# Antibody substitutions against a fibronectin type III domain-containing protein

The target is a fibronectin type III domain-containing protein from Paenibacillus larvae, and the binder is an antibody Fv.

Target sequence: MTLKWTPYDFDEKQVEPNYNVYRDGVIAKGVHKPFTTIESLQPNTEYAFKVSAADDNWGDLQFSDEIKVKTK

Starting design: VH: EVQLVESGGGLVQPGGSLRLSCAASGFTVSTYRIHWVRQAPGKGLEWVASILPRRGSTYYADSVKGRFTISADTSKNTAYLQMNSLRAEDTAVYYCARRAYDGGTALDYWGQGTLVTVSS VL: DIQMTQSPSSLSASVGDRVTITCRASQSIADFLAWYQQKPGKAPKLLIYSATSLQSGVPSRFSGSRSGTDFTLTISSLQPEDFATYYCQQYLNGILTFGQGTKVEIK

A model of the two together, with the target as the first chain:
């Protein structure tokens, strides 16, 4: 499954874009691009995802709205 | 072509000071988080400190906080570890390493280390 | 406060054996876990980053896996050059923590 989001406008000192991806309220992974593929999901299951923009130390700066998705 | 070379190790008495250097080549140190990691003889790896020179952000292990200072001179492409109030338990090989861009939080390149011996 | 439990502390194996080393985190660390190999007298070498990704130039017999807070390094067929000590490394809030290490000895 692929999640996509609007790129965050990081300050000039940020080395590269960082995003923390949360699944059901628990941090799942960190990525550099405004999209990611989520694997190992159970079929016919509802998941809640949200994403934060993260600083150079992977600390959360700003969160997205939560999105609920049901797998097939 | 990416290289990190440590220098400045040696024998020092307890309470003494040393300054370690980590000379980088093949990349610009300002945009990478540079770490110091040490290993006492026959022991495991222990993280010591890190710096991201562009932002000036530093972190220290509790065991060295207040005694060690990490810094960088981007014009020389070099990071430093100033070690003060040295103790016998600071005896170790000191490595510098950089955090990978694509490795999230992993350290993709390491120097060969410099030995610090703190002994009376 | 994250604690890492790496096991076993040592093992002996023969060339060709499947070797498994485990690290357990005391709390969720996302995929911010790496595996390193260290040979005597040498600096550590990165094997696996982001829990499951193989570093460039590392043989495909090395693999990493994750189940919740349990992380595993597997060597599918041990080679003579794999005699080394292995470390996991986690990251949270600016702090790196290494596992205690696993020494792999060739029988």
């Amino acid at each position: 499954m692929t999640l996509k989001w609007t790129p965050y406008d990081f300050d000039e000192k940020q080395v590269e874009p960082n995003y923390n991806v949360y699944r059901d309220g628990v941090i799942a992974k960190g990525v550099h691009k405004p999209f990611t593929t989520i694997e190992s999901l159970q079929p016919n299951t509802e998941y809640a995802f949200k994403v934060s923009a993260a600083d150079d130390n992977w600390g959360d700066l700003q969160f997205s709205d939560e999105i609920k998705v049901k797998t097939k | 072509e990416v290289q990190l070379v440590e220098s400045g190790g040696g024998l020092v008495q307890p309470g003494g000071s040393l300054r370690l250097s980590c000379a980088a080549s093949g990349f610009t140190v300002s945009t990478y988080r540079i770490h110091w990691v040490r290993q006492a003889p026959g022991k495991g790896l222990e993280w010591v400190a890190s710096i991201l020179p562009r932002r000036g952000s530093t972190y220290y292990a509790d065991s060295v906080k207040g005694r060690f200072t990490i810094s960088a001179d981007t014009s020389k492409n070099t990071a430093y570890l100033q070690m003060n109030s040295l103790r016998a338990e600071d005896t170790a090989v000191y490595y510098c390493a950089r955090r990978a861009y694509d490795g999230g939080t992993a350290l993709d390149y390491w120097g060969q280390g410099t030995l610090v011996t703190v002994s009376s | 406060d994250i604690q890492m439990t790496q096991s076993p502390s040592s093992l002996s194996a023969s060339v060709g054996d499947r070797v498994t080393i485990t690290c357990r985190a005391s709390q969720s660390i996302a995929d911010f876990l790496a595996w390193y190999q260290q040979k005597p007298g040498k600096a550590p070498k990165l094997l696996i980053y982001s829990a499951t990704s193989l570093q460039s130039g590392v043989p495909s017999r090395f693999s990493g896996s994750r189940s919740g807070t349990d992380f595993t390094l597997t060597i599918s067929s041990l080679q003579p050059e794999d005699f080394a000590t292995y470390y996991c490394q986690q990251y949270l809030n600016g702090i790196l923590t290494f596992g205690q290490g696993t020494k792999v000895e060739i029988k």

The site combines strand residues Asn20 and Val26 to Gly30 with loop residues Asp11 to Glu16, His32 and Asp56 to Trp58. Target residues carry no prefix, while H: and L: mark the antibody's heavy and light chains, each numbered sequentially.

All structures here come from modelling, and all effects on binding are predicted from them rather than measured. Each mutant is built on and compared with the parent, meaning the best design so far.

## Mutant 1: L:Y91F

Is L:Y91F predicted to weaken binding?

Result: No, it is predicted to strengthen it greatly. In CDR-L3, L:Tyr91 packs against Asn57 and Trp58 and hydrogen-bonds to Asn57, including its backbone. Phenylalanine keeps the packing but lacks the hydroxyl. Asn57 changes partners, losing its bond to H:Tyr59 while gaining one to H:Arg99 and contact with H:Arg33. Removing the hydroxyl may let this loop settle better against the heavy chain. This mutant becomes the parent.

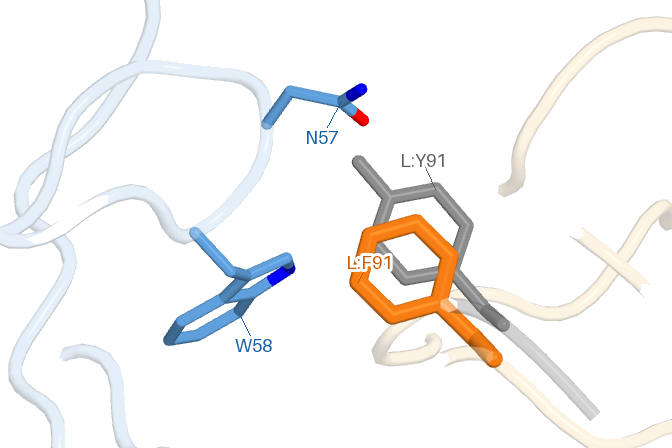
L:Y91F beside Asn57 and Trp58, with the old side chain gray, the new one orange and target residues blue. The close-ups each come from a single predicted structure, whose polar contacts are dashed; a bond that most other predictions lack is treated as absent in the text.

## Mutant 2: H:R55A

How would you describe the expected impact of H:R55A on binding?

Result: Strongly negative, most likely. H:Arg55, in CDR-H2, forms salt bridges with Asp11 and Asp56 and lies against Lys13. Alanine has neither the reach nor the charge, and holds no lasting contact. A new hydrogen bond from H:Arg54 to the Glu12 backbone does not appear to compensate.

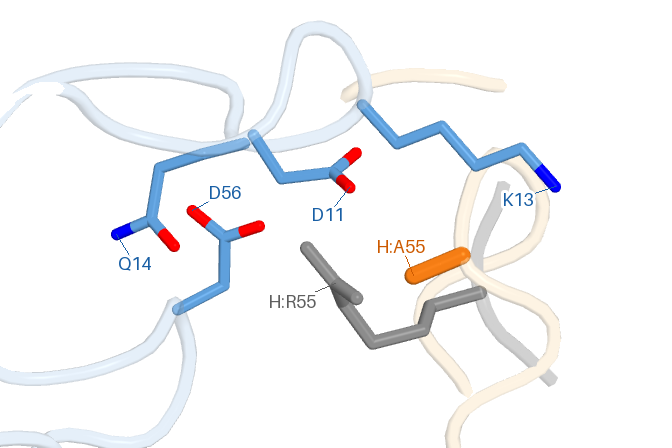
H:R55A with Asp11, Lys13, Gln14 and Asp56.

## Mutant 3: H:Y101S

Would H:Y101S be expected to bind the target any differently from the parent?

Result: No, essentially no differently. H:Tyr101 in CDR-H3 rests on Glu16, whereas serine only grazes Glu16 and His32. An unfavorable approach between the negative charges of H:Asp102 and Glu16 also disappears. Either the ring contributes little or the two effects cancel. The parent stays.

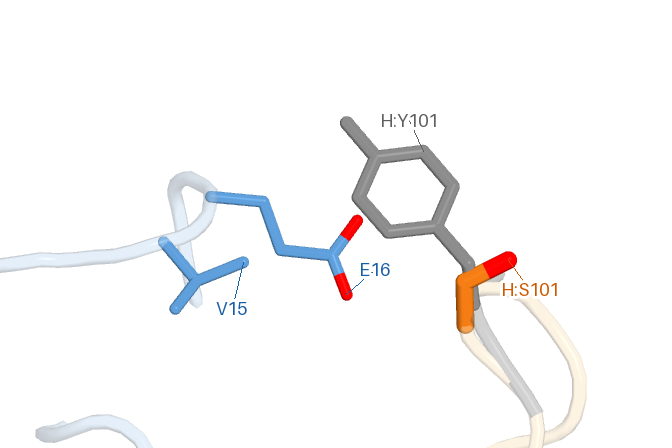
H:Y101S near Val15 and Glu16.

## Mutant 4: H:R99K

Does H:R99K weaken predicted binding?

Result: Yes, it does. H:Arg99 in CDR-H3 hydrogen-bonds to Asn57 and the Asp56 backbone. Lysine instead forms a salt bridge with Glu16. H:Arg33 loses its packing on Asn57, although H:Tyr59 regains its bond there and H:Tyr101 meets Val15. Positive charge alone seems insufficient, perhaps because arginine's broad guanidinium group can bond to both loop residues at once.

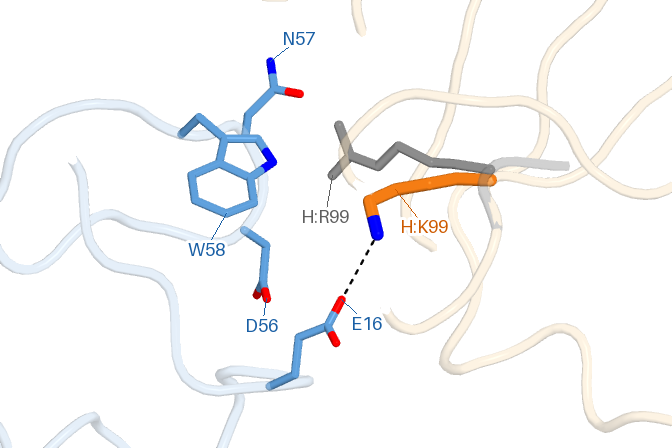
H:R99K with Glu16, Asp56, Asn57 and Trp58.

## Mutant 5: H:R55Y

What impact on binding would you predict for H:R55Y?

Result: A large negative one, most likely. Tyrosine is bulky but uncharged, so it cannot reproduce arginine's salt bridges to Asp11 and Asp56. The modelling finds no reliable arrangement for this mutant, leaving the ring's contacts unknown.

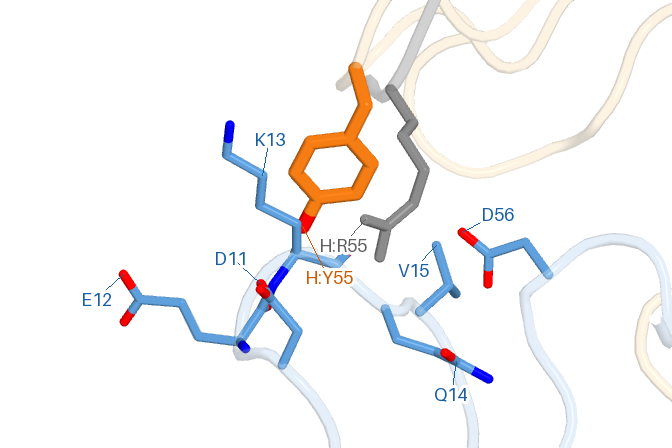
H:R55Y with the Asp11 to Val15 stretch and Asp56.

## Mutant 6: H:R55D

Would H:R55D leave predicted binding any different from the parent's?

Result: Yes, weaker. The salt bridges vanish, and the new aspartate sits near the like charge of Asp56. Elsewhere, H:Arg54 bonds to the Glu12 backbone and H:Tyr101 packs on Val15. Losing the charge pairing plausibly accounts for the decline, but the contacts do not explain why charge reversal costs less than alanine.

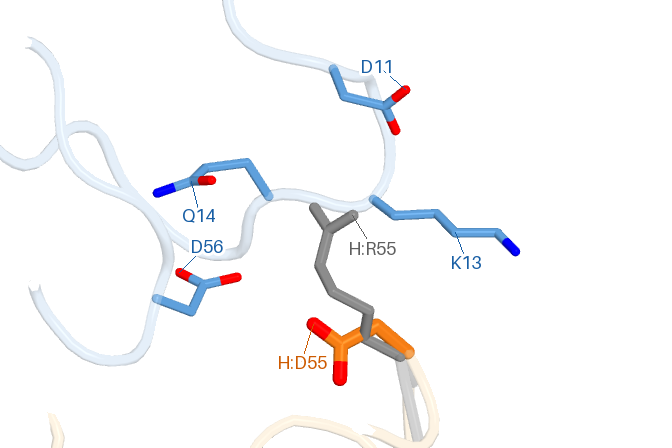
H:R55D with Asp11, Lys13, Gln14 and Asp56.

## Mutant 7: H:R33S/H:D102Y/L:A30Y

Is H:R33S/H:D102Y/L:A30Y expected to weaken binding?

Result: Yes, severely. In the parent, H:Arg33 of CDR-H1 packs on and hydrogen-bonds to Asn57, H:Asp102 lies near Glu16, and L:Ala30 of CDR-L1 fits against Ile27, Ala28 and Lys29. The mutant's placement is too uncertain to read contacts from. Shortening the arginine or crowding in either tyrosine could be responsible, and their effects cannot be separated.

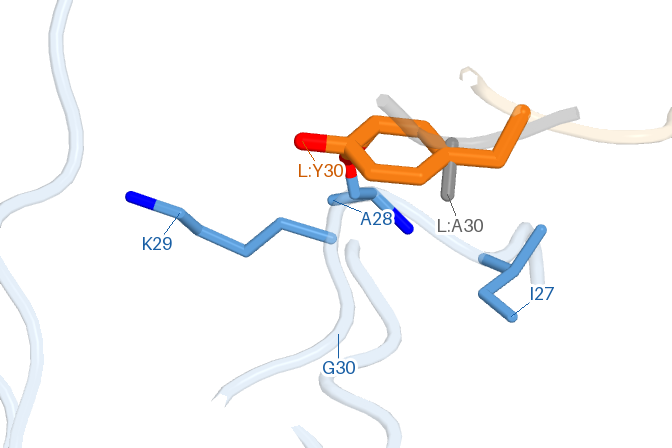
The L:A30Y substitution beside Ile27, Ala28, Lys29 and Gly30.

## Mutant 8: L:G94Y

How would you describe the modelled effect of L:G94Y on binding?

Result: Very negative, most likely. L:Gly94 in CDR-L3 only brushes Asn57, and with tyrosine there the complex has no dependable geometry. The ring may not fit, or the loop may need a backbone shape that glycine allows. A residue with little contact is not necessarily free to change.

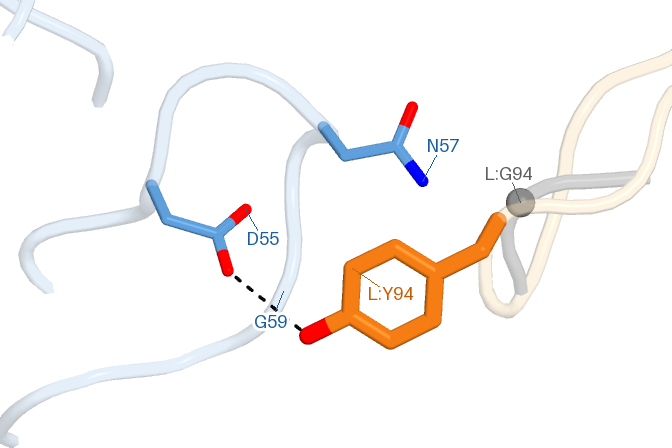
L:G94Y near Asp55, Asn57 and Gly59.

## Mutant 9: H:R55K/H:R99E/L:D31N

Would H:R55K/H:R99E/L:D31N be predicted to bind any differently from the parent?

Result: Yes, far more weakly. The substitutions alter the arginine paired with Asp11 and Asp56, reverse the charge of the arginine holding Asp56 and Asn57, and neutralize L:Asp31, which packs on Lys29 and bonds to the Gly30 backbone. No trustworthy binding arrangement emerges. With all three changed together, the result cannot tell us whether lysine alone would serve at H:55.

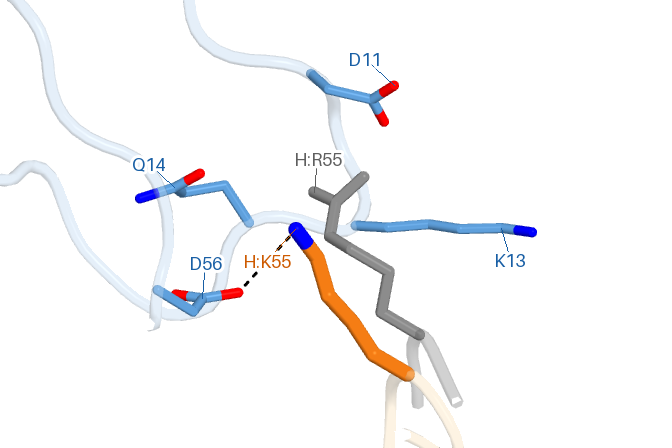
The H:R55K substitution with Asp11, Lys13, Gln14 and Asp56.

## Mutant 10: H:R55S

Does H:R55S weaken binding in the prediction?

Result: Yes, by a wide margin. Serine keeps no steady hold on the target where arginine reaches Asp11, Lys13 and Asp56, although the H:Tyr101 backbone gains a hydrogen bond to His32. Alanine, tyrosine, aspartate and serine all fall short, suggesting that this spot needs a long, positively charged side chain.

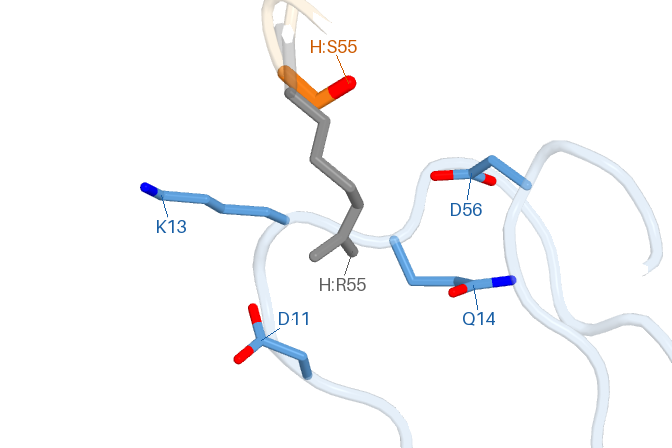
H:R55S with Asp11, Lys13, Gln14 and Asp56.

## Mutant 11: H:L52R/H:Y101N/L:F91G

What is the expected impact of H:L52R/H:Y101N/L:F91G on binding?

Result: Heavily negative, most likely. At H:52 in CDR-H2, arginine retains leucine's packing on Val15 and Asp56 and adds a salt bridge to Asp56. H:Asn101 touches Val15 in place of Glu16, and H:Asp102 no longer crowds Glu16. L:Gly91 gives up the ring's packing on Asn57 and Trp58, though these gain hydrogen bonds from H:Tyr59 and the H:Gly104 backbone, respectively. The missing ring is a plausible cause, but this mutant does not isolate it.

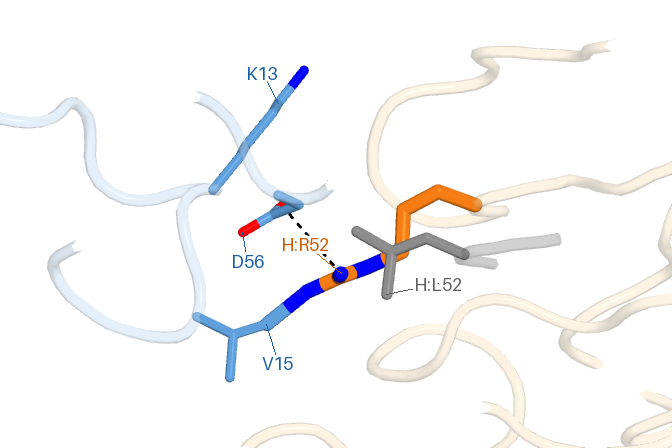
The H:L52R substitution with Lys13, Val15 and Asp56.

## Mutant 12: H:R33Y

Would H:R33Y make any difference to predicted binding?

Result: No, essentially none. Tyrosine loses arginine's hydrogen bond to Asn57 but packs against both Asp56 and Asn57. Meanwhile H:Tyr101 picks up Val15 and bonds through its backbone to His32. These gains may balance the loss, so positive charge seems optional at H:33. The parent keeps its arginine.

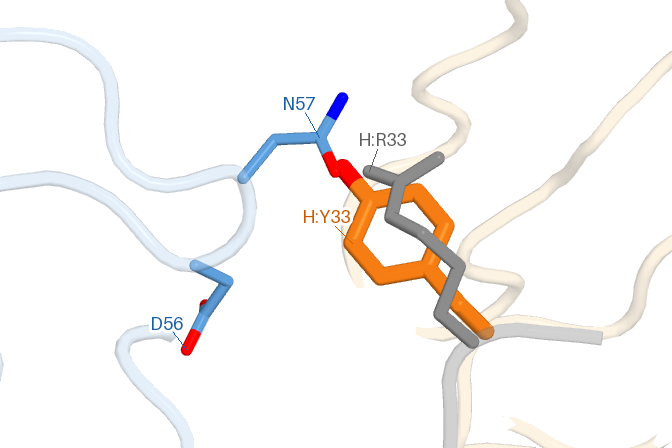
H:R33Y beside Asp56 and Asn57.

## Mutant 13: L:A30S

Is L:A30S predicted to weaken binding?

Result: No, it is predicted to strengthen it. Alanine packs along Ile27 to Lys29, while serine keeps the Lys29 contact and hydrogen-bonds to the Gly30 backbone. L:Ser28 loses its bond to the Ile27 backbone, but H:Tyr101 gains packing on Val15 and the H:Asp102 backbone bonds to Glu16. A small polar side chain probably suits this strand because it can reach exposed backbone groups without adding much bulk. This mutant is the new parent.

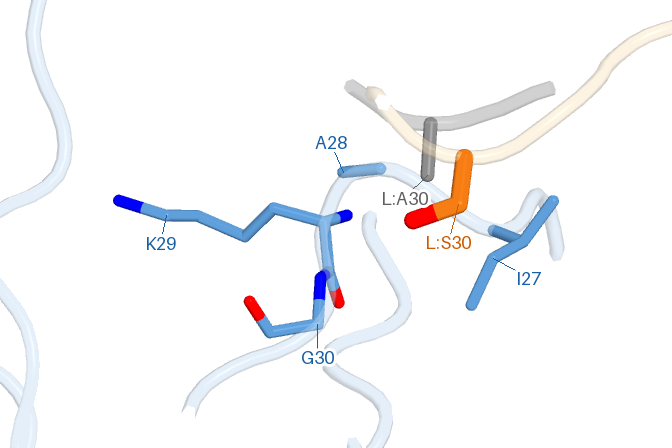
L:A30S beside Ile27, Ala28, Lys29 and Gly30.

## Mutant 14: H:L52R

How would you describe the predicted impact of H:L52R alone?

Result: Strongly negative, most likely. Arginine forms a salt bridge with Asp56 but here loses leucine's contact with Val15. H:Asp102 moves away from Glu16, losing its backbone bond along with the charge conflict, and L:Ser30 loses its bond to Gly30. Such distant changes suggest that the longer, charged residue shifts the whole fit. It may also have contributed in mutant 11, even with the Val15 contact intact. An added salt bridge is no guarantee of improvement.

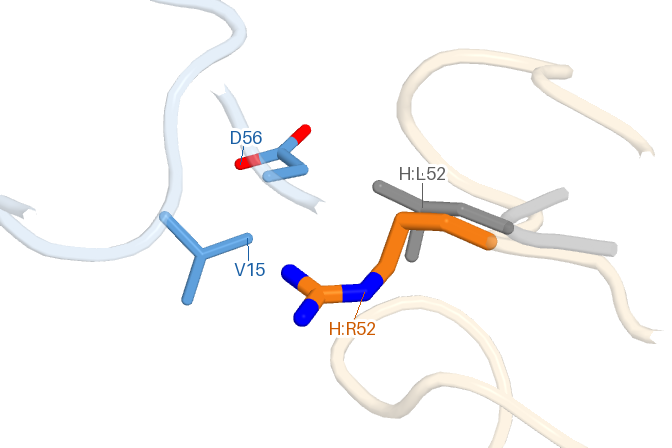
H:L52R with Val15 and Asp56.

## Mutant 15: L:S28A

Would L:S28A be expected to bind any differently from the parent?

Result: No, about the same. In this parent, L:Ser28 of CDR-L1 has already lost its backbone partner and only skims Val26 and Ile27. Alanine does likewise, so the hydroxyl appears dispensable. The parent is unchanged.

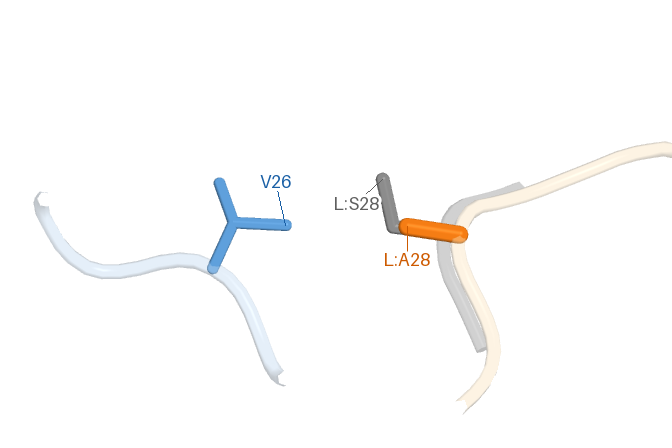
L:S28A near Val26.

## Mutant 16: H:Y59T

Does H:Y59T weaken modelled binding?

Result: No, predicted binding looks unaffected. H:Tyr59 in CDR-H2 packs on Asn57, which the shorter threonine hardly reaches. The ring may matter little because H:Arg33, H:Arg99 and L:Phe91 already surround Asn57. The parent again stays.

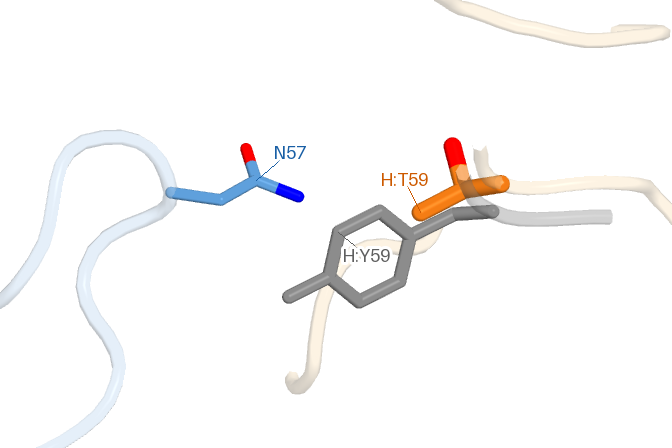
H:Y59T near Asn57.

## Mutant 17: H:R54L

What effect on binding would you expect from H:R54L?

Result: A negligible one, most likely. Both arginine and leucine at this CDR-H2 position pack against Lys13. The contact seems to rely on the hydrocarbon part of the side chain, with no need for the charge that appears so important next door at H:55. The substitution is not carried forward.

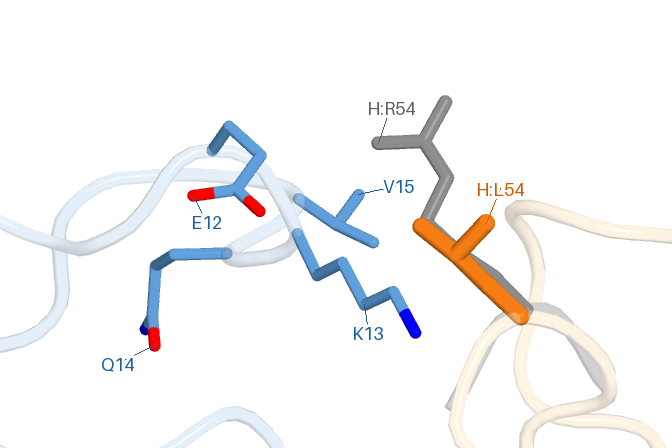
H:R54L beside Glu12, Lys13, Gln14 and Val15.

## Mutant 18: H:Y59T/H:G104L/L:S28A

Would H:Y59T/H:G104L/L:S28A be predicted to bind any differently from the parent?

Result: Yes, more strongly. H:Gly104 in CDR-H3 scarcely meets Trp58, whereas leucine packs against Gly30, His32 and Trp58 and bonds to Trp58 through its backbone. H:Thr105 also gains packing on Trp58, while the H:Tyr101 contact with Val15 and the H:Asp102 backbone bond to Glu16 are lost. H:Thr59 and L:Ala28 make only glancing contacts.

Because those two substitutions are each neutral on this same parent, leucine filling space beside Trp58 is the likeliest source of the gain, although it is not tested alone. All three are kept.

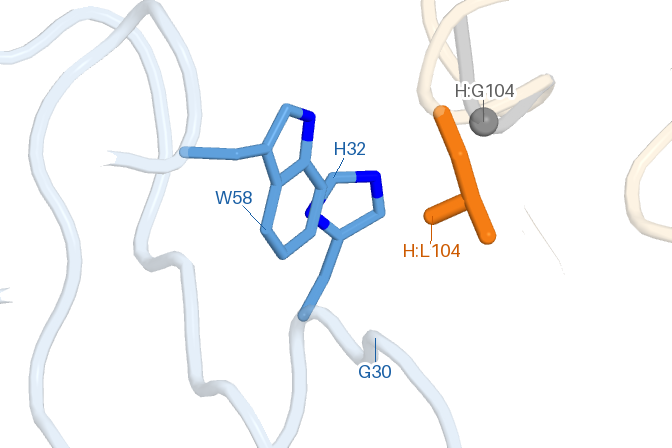
The H:G104L substitution with Gly30, His32 and Trp58.

## The final design

Mutant 18 is the best overall, carrying H:Y59T/H:G104L/L:S28A/L:A30S/L:Y91F. It is predicted to bind far better than the starting design, and its interface is modelled with confidence.

Final sequence: VH: EVQLVESGGGLVQPGGSLRLSCAASGFTVSTYRIHWVRQAPGKGLEWVASILPRRGSTTYADSVKGRFTISADTSKNTAYLQMNSLRAEDTAVYYCARRAYDGLTALDYWGQGTLVTVSS VL: DIQMTQSPSSLSASVGDRVTITCRASQAISDFLAWYQQKPGKAPKLLIYSATSLQSGVPSRFSGSRSGTDFTLTISSLQPEDFATYYCQQFLNGILTFGQGTKVEIK

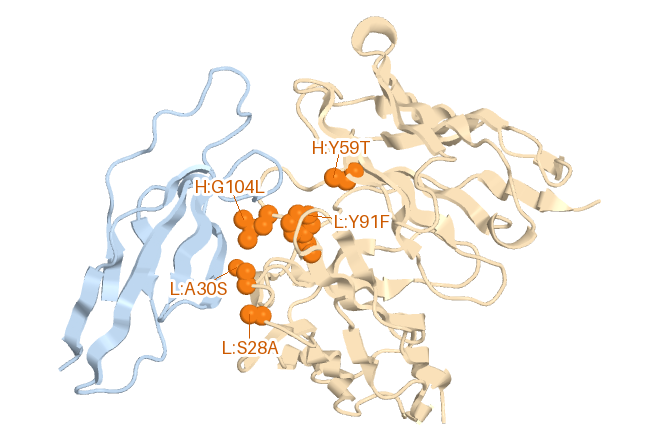
The whole final complex, with the target pale blue, the binder pale orange and side chains that differ from the start as orange spheres.

## What this target wants from a binder

The predictions favor a binder centered on the Asp56 to Trp58 loop. Arginine is preferred at H:55, pairing with Asp11 and Asp56, and at H:99, hydrogen-bonding to Asn57 and the Asp56 backbone. Hydrophobic side chains supply the packing: phenylalanine over tyrosine at L:91, leucine at H:52 against Val15 and Asp56, and probably leucine at H:104, joining L:Phe32 and H:Thr105 around Trp58.

Along the Ile27 to Gly30 strand, the models favor hydrogen bonds to the target backbone. A small serine suits L:30, bonding to the Lys29 backbone in the final model, with L:Asp31 and framework residue L:Arg66 making further backbone bonds. There is more freedom at H:33, H:54, H:59, H:101 and L:28, where the single substitutions tried have little predicted effect.

The predictions argue against removing or reversing the charge at H:55, using lysine at H:99, adding arginine at H:52 merely to gain a salt bridge, and replacing the glycine at L:94 with a bulky ring.